Mutations in a minibinder against the glycerol operon regulatory protein

The target is the glycerol operon regulatory protein from Eubacteriales.

Target sequence: MKSERDNVVQSLDRALDILEELSRHESGLGVTEIGSIVGLHKSTVHRLLHTLMLRGYVEKKNDTEKYRLGLKLISLGQARLDSMEIRSEARPFLQELMEQTQEAVHLCLWENGKVVYIDKVESRNSVLMYSRIGRVAPIHCTGVGKVIAAFQPEAEVIKIIKESGLVYKTDKTITQLDKLLKHFEEIRRQGYAIDDEEHDPGLRCVAAPVRDYKGNVIASISVAGPTIRVTKDRIEKELATMLIETANKISRQLGYRQ

Starting binder sequence: GRTLTVEIEANLDGRLRTLTGVAEENPDGTFTVIFDLLDEEGRPLSPAVRARLREEDGRLRLEEVVVLNVDDPRASDVARRVHEEFTRR

Modelled complex:
Amino acid sequence: MKSERDNVVQSLDRALDILEELSRHESGLGVTEIGSIVGLHKSTVHRLLHTLMLRGYVEKKNDTEKYRLGLKLISLGQARLDSMEIRSEARPFLQELMEQTQEAVHLCLWENGKVVYIDKVESRNSVLMYSRIGRVAPIHCTGVGKVIAAFQPEAEVIKIIKESGLVYKTDKTITQLDKLLKHFEEIRRQGYAIDDEEHDPGLRCVAAPVRDYKGNVIASISVAGPTIRVTKDRIEKELATMLIETANKISRQLGYRQ
Amino acid sequence: GRTLTVEIEANLDGRLRTLTGVAEENPDGTFTVIFDLLDEEGRPLSPAVRARLREEDGRLRLEEVVVLNVDDPRASDVARRVHEEFTRR
């Protein structure tokens, strides 16, 4: 079979490129900037933007020549979230875990080689900006990412890492593949992962895997907060156990039996 | 787009090395630079890291650094030095 790229509808593909690029620029982009980024003439960009605007996917900022994502995307995103069985099944357990720990609790999904935040419950003590719904979590330096990646086929994980590299976030970030794979062995042995200031200084997270009815790790849950509250001692004595038990309850709701 | 030459010093295998990269301006105003590992003669051997920098008040500030050569521990050392160099004012 020929390459999958040979069968794309080019105008649609380009419109999607524009949307994705706009998502990276909160202040917006002008037609010339968009054309440069996606490799299109200004006239083609104008035509694509016109279509996107008619359907609400793009809007023009306040009498500027800059464009931003339109509100249609919010409604589509909410519809997708509302259709997720795992999100609705997990939510009561996430709430309970937040009430017991008084720390931020997250749910992430493994989809298309990425770990994506799909729900969170904030406590009044903590608001974490890096974990907004829809954001991708690095698989090597977040608890939610590491605990999922540790249970995926090793060849798949290595391919992802070699294609994207390993972002360096702190002096604690693991950025060497052999060390990361060894760390994943420890995660598999103990059943949970710790992010020990590896993504943000001053923040620590503990995470556990969620399994579907086939036993595949398809998601993760975590407790995250400042290191002065989410201490290694607290993780060892209570949080790791609470997370594993909660993850198992969610997994059983999804049909997992072990 | 502009181009800039960016240099850092890193201690690699007990030797102080100067690593040089060409930073190319992106459409959003950031710069992308790749720093290579060097051979014994100081010649580029392989890409070590990719950095994204933003110009702010005449200085470069780090937005992101990614280890590309995930198999070579020297690439992690380069990433640390890039992070140290460009996260201060």

All structures and outcomes here are computed predictions rather than measurements, and real binding may differ.

Owing to Asp77Glu in the binder's helix, the complex is predicted to strengthen. Neither residue holds a contact with the target, so the interface doesn't explain the gain. Glutamate keeps the negative charge and generally suits a helix better than aspartate, so it may steady the helix whose Ser76, Ala79, Arg80 and His83 meet the target. This variant becomes the parent sequence, the best design so far and the basis for the next comparison.

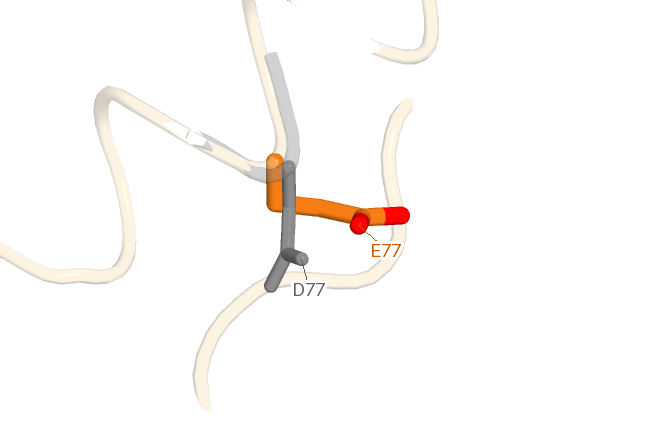
Asp77Glu, with the old side chain in gray and the new one in orange; target residues, otherwise blue, are too distant to appear. Here and below, any dashes link polar atoms that lie close in one sampled model; the description keeps to bonds found in a majority of the models.

The modeled complex suggests that Phe86Tyr, versus the parent sequence, loosens binding. This helix position has no stable target contact before or after. The added hydroxyl may be awkward for the binder's own packing, but that is a guess. Phe86 stays.

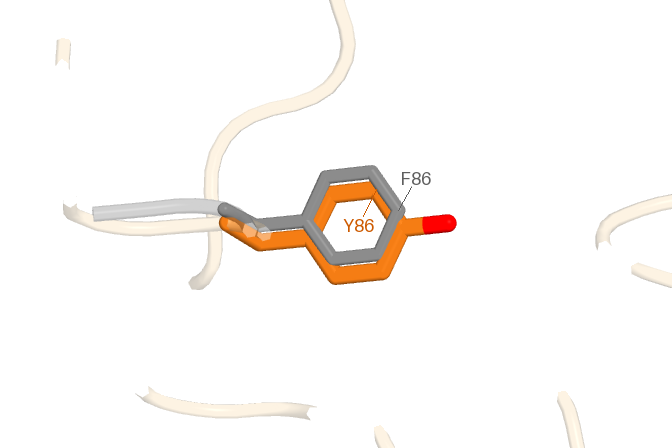
Phe86Tyr, with no target residue near enough to draw.

Introduced together into the binder, Val22Ile in strand 2 and Ala48Gly in strand 4 improve the predicted affinity. Neither position engages the target in either form. One gains a carbon and the other loses one, which may adjust how the binder's sheet packs, though the benefit can't be assigned to either alone. Both enter the parent sequence.

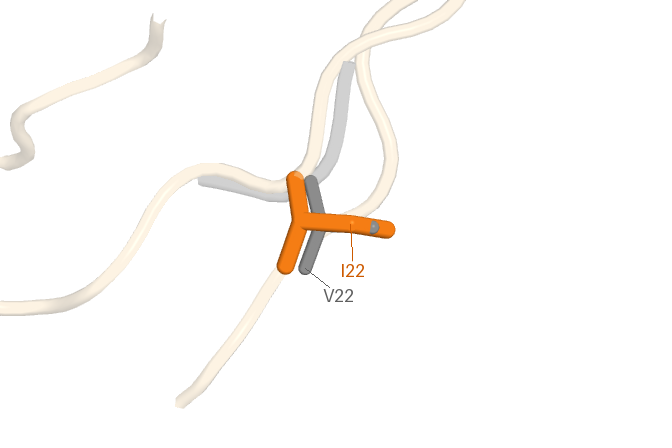
Val22Ile, with no target residue within drawing range.

With Ile34Thr in strand 3, the complex is expected to strengthen. Threonine keeps the beta-branched shape that suits a strand while being smaller and more polar. Neither side chain rests against the target, so the effect is presumably indirect. Thr34 is carried forward.

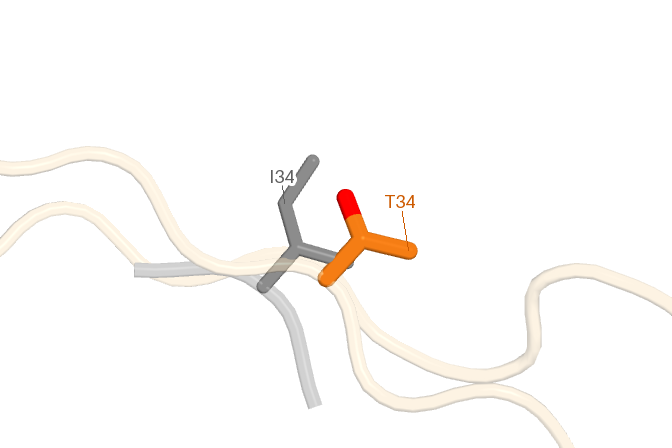
Ile34Thr, with no target residue close enough to show.

Modeling suggests that Glu64Lys, in strand 5, greatly loosens binding relative to the parent sequence. The binder's Glu64 lies against target Val167, and lysine does too, so no lost contact accounts for the drop. Reversing the charge may upset the electrostatics at the interface or within the binder. Glu64 is retained.

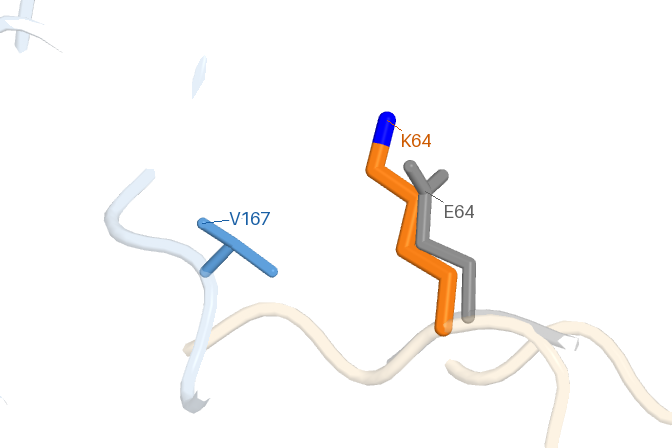
Glu64Lys beside target Val167.

Placed in the binder together, Glu64Met and Ala79Leu severely compromise the predicted affinity. In the parent sequence, Glu64 touches target Val167, and Ala79 in the helix sits against target Tyr168. The variant can't be placed reliably on the target, so its contacts are unknown. Leucine may crowd the tyrosine and methionine removes a possibly useful charge, but the effects can't be separated. Neither is kept.

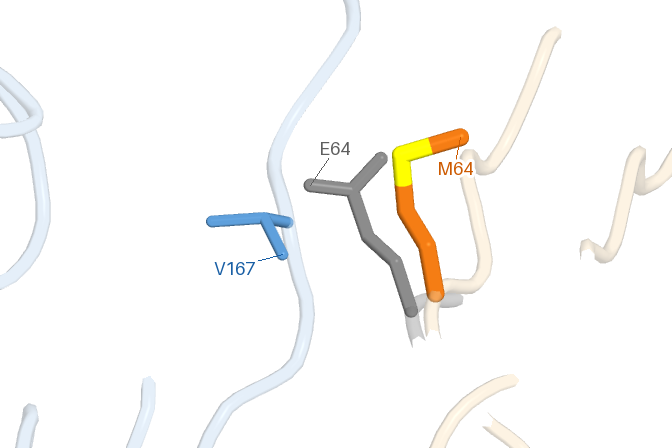
Glu64Met near target Val167, with the variant overlaid on the pose of the parent sequence.

As a result of Val67Thr in strand 5, the modeled complex weakens sharply. The binder's Val67 makes a backbone hydrogen bond with target Leu166 and leans on target Thr175. Threonine preserves the backbone bond but loses the packing. The two side chains have nearly the same shape, so the likely problem is a hydroxyl where a nonpolar methyl group fits better. Val67 stays.

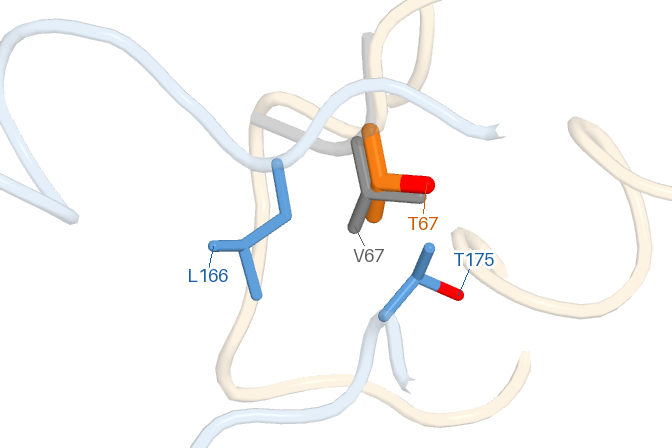
Val67Thr with target Leu166 and Thr175.

The prediction for Pro73Met plus Arg80Glu, both in the helix, is much looser binding than for the parent sequence. Binder Pro73 only grazes target Gln176, whereas Arg80 lies against target Tyr168. No dependable binding arrangement emerges for the variant. Arginine's long chain and flat, positive tip suit an aromatic ring far better than glutamate does, which makes its loss a reasonable suspect, although replacing the proline could also matter. Both mutations are dropped.

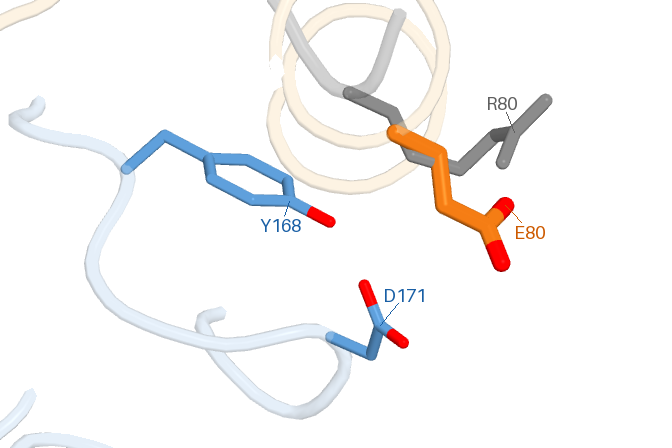
Arg80Glu near target Tyr168 and Asp171, with the variant superimposed on the pose of the parent sequence.

Introduced as a pair, Pro73Ala and Ala79Leu give a far poorer computed affinity. They alter the binder residues next to target Gln176 and Tyr168, respectively, and leave the binder's position too uncertain to read contacts from. Leu79 has now appeared in two large losses, which fits crowding at the tyrosine, but each time with another mutation alongside. The parent sequence is unchanged.

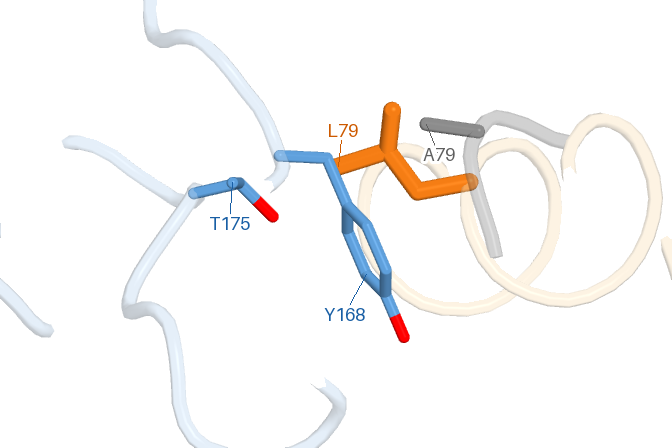
Ala79Leu near target Tyr168 and Thr175, with the variant laid over the pose of the parent sequence.

Owing to Val70Ile and Ser76Asn, the complex is predicted to weaken. In the binder's loop, Ile70 does what valine did, nestling among target Ile161, Lys162, Leu166 and Leu177 and bonding to the Leu177 backbone. In the helix, Ser76 hydrogen-bonds to both the side chain and the backbone of target Thr175, and asparagine loses the backbone bond. The salt bridge from binder Asp71 to target Lys162 also disappears. The larger side chains may nudge these polar groups out of alignment, though either mutation could be responsible. Neither is carried forward.

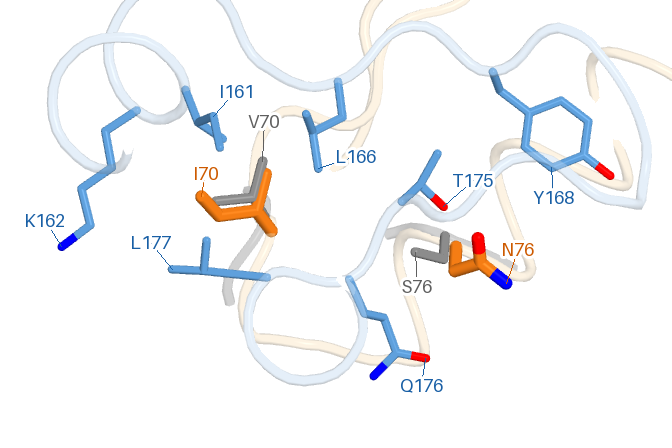
Val70Ile and Ser76Asn with target residues including Ile161, Lys162, Leu166, Thr175 and Leu177.

The modeled complex indicates that Val67Met binds much more loosely than the parent sequence. Methionine keeps the backbone bond to target Leu166 and the contact with Thr175, and adds packing against Leu166 and Tyr168. Next door, however, binder Val66 loses its hold on target Leu166 and Val167. The longer side chain probably makes room for itself by displacing the strand, so its added contacts come at a neighbor's expense. Val67 is retained.

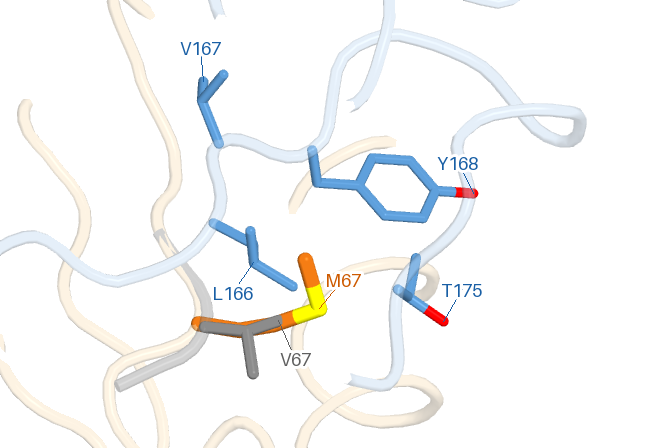
Val67Met among target Leu166, Val167, Tyr168 and Thr175.

Put into the binder, Glu64Thr greatly reduces the expected affinity. The binder docks differently, with Thr64 away from target Val167, touching Leu128 and Tyr130 and hydrogen-bonding to Asp200. Those contacts belong to another arrangement and aren't additions to the original one. Since lysine also fares poorly here, glutamate's combination of length and negative charge may favor the original fit. Glu64 stays.

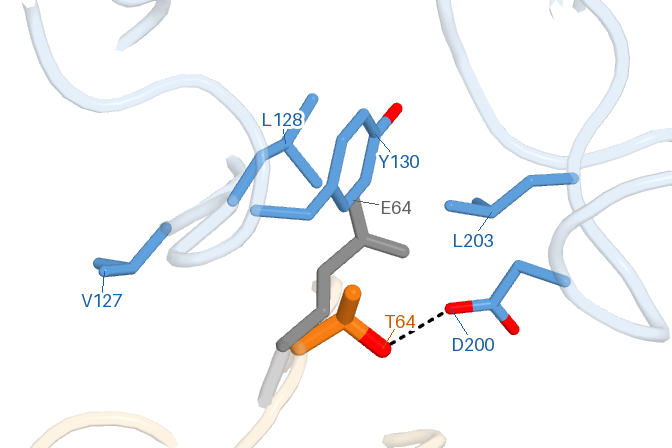
Glu64Thr near target Leu128, Tyr130 and Asp200, with the old binder overlaid on the new pose.

With Pro27Tyr in a binder loop, the predicted complex stays about as strong as before. Proline rests on Ser36 and Ile37 in a target helix, and tyrosine meets the same residues. The larger ring apparently finds nothing more to gain there, and Pro27 remains in the parent sequence.

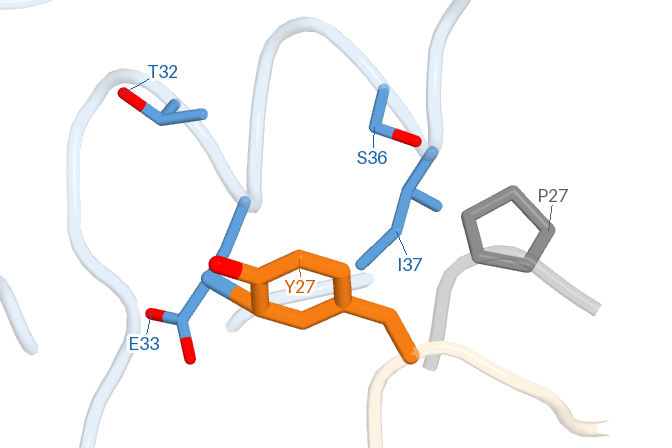
Pro27Tyr with target Thr32, Glu33, Ser36 and Ile37.

Modeling suggests that Pro27Thr leaves binding essentially unchanged from the parent sequence. Threonine gives up the contact with target Ser36 and Ile37 without forming a lasting replacement. That this costs so little implies the patch contributes little. The mutation is not adopted.

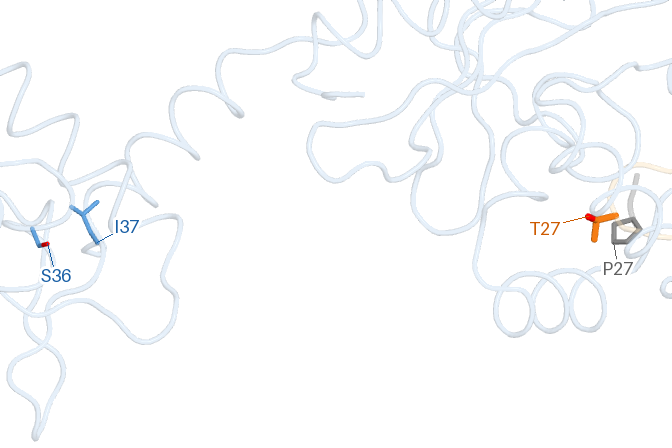
Pro27Thr with target Ser36 and Ile37.

Introduced together, Val66Met in strand 5 and Ala79Val in the helix give a much lower predicted affinity. Binder Val66 spans target Gly165, Leu166 and Val167, while methionine touches only Val167. Val79 still meets target Tyr168, but binder His83 loses its hydrogen bond to the backbone of target Lys169. Binder Pro27 also slips off target Ser36, and binder Ser76 picks up target Gln176. Such scattered changes suggest that the added bulk shifts the binder, without showing which mutation does it. Both are discarded.

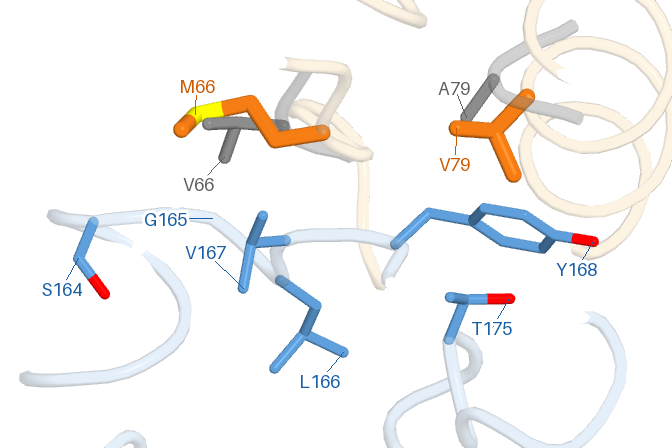
Val66Met and Ala79Val with target Ser164 through Tyr168 and Thr175.

Owing to Ala79Glu, the complex is expected to weaken drastically. The binder's alanine fits against target Tyr168, and with glutamate there is no trustworthy placement to inspect. A longer, charged side chain is probably hard to bury beside that ring. This variant isolates position 79, and it agrees with the leucine and valine combinations in pointing to a tight space. Ala79 stays.

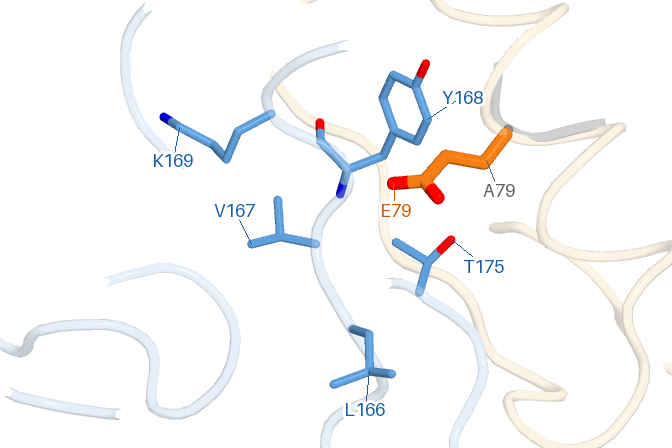
Ala79Glu near target Leu166 through Lys169 and Thr175, with the variant overlaid on the pose of the parent sequence.

The best design overall carries Val22Ile, Ile34Thr, Ala48Gly and Asp77Glu. It is predicted to bind far better than the starting binder, with a confidently modeled interface, although none of the mutated residues is in steady contact with the target.

Final binder sequence: GRTLTVEIEANLDGRLRTLTGIAEENPDGTFTVTFDLLDEEGRPLSPGVRARLREEDGRLRLEEVVVLNVDDPRASEVARRVHEEFTRR

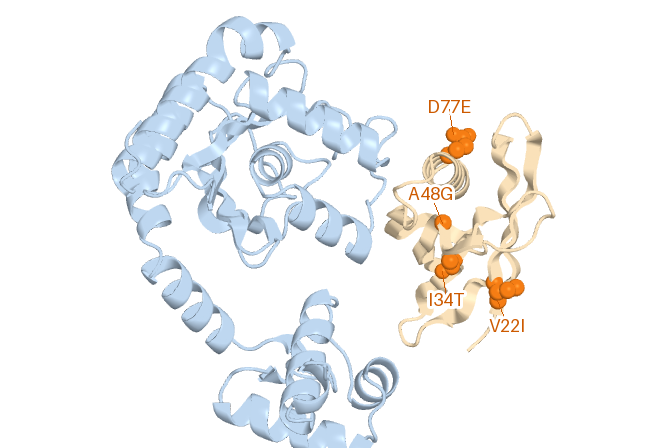
The whole final complex, with the target in pale blue, the binder in pale orange and the side chains that differ from the start as orange spheres.

The predictions favor a binder that lays a strand along the target loop from Gly165 to Tyr168, with backbone hydrogen bonds from binder Val65 to target Tyr168 and from binder Val67 to target Leu166. On that strand they prefer glutamate at 64 and compact, nonpolar valine at 67, and probably at 66 too. The binder's helix covers target Tyr168 with a small Ala79, a long Arg80 and His83, which also bonds to the target's Lys169 backbone. Binder Val70 fills the hydrophobic patch around target Ile161, Leu166 and Leu177, binder Asp71 pairs with target Lys162, and the short, polar Ser76 bonds to target Thr175. The preferences at 66, 70, 76 and 80 rest on paired mutations, and the roles of 65, 71 and 83 on modeled contacts alone.

The changes to avoid, by these predictions, are losing the glutamate at 64, adding polarity or length at 67, and adding charge or probably bulk at 79. Binder position 27 tolerates quite different side chains without benefit. The favored design keeps the close fit around the target loop intact and takes its gains from positions outside the interface, plausibly by supporting the fold that presents it.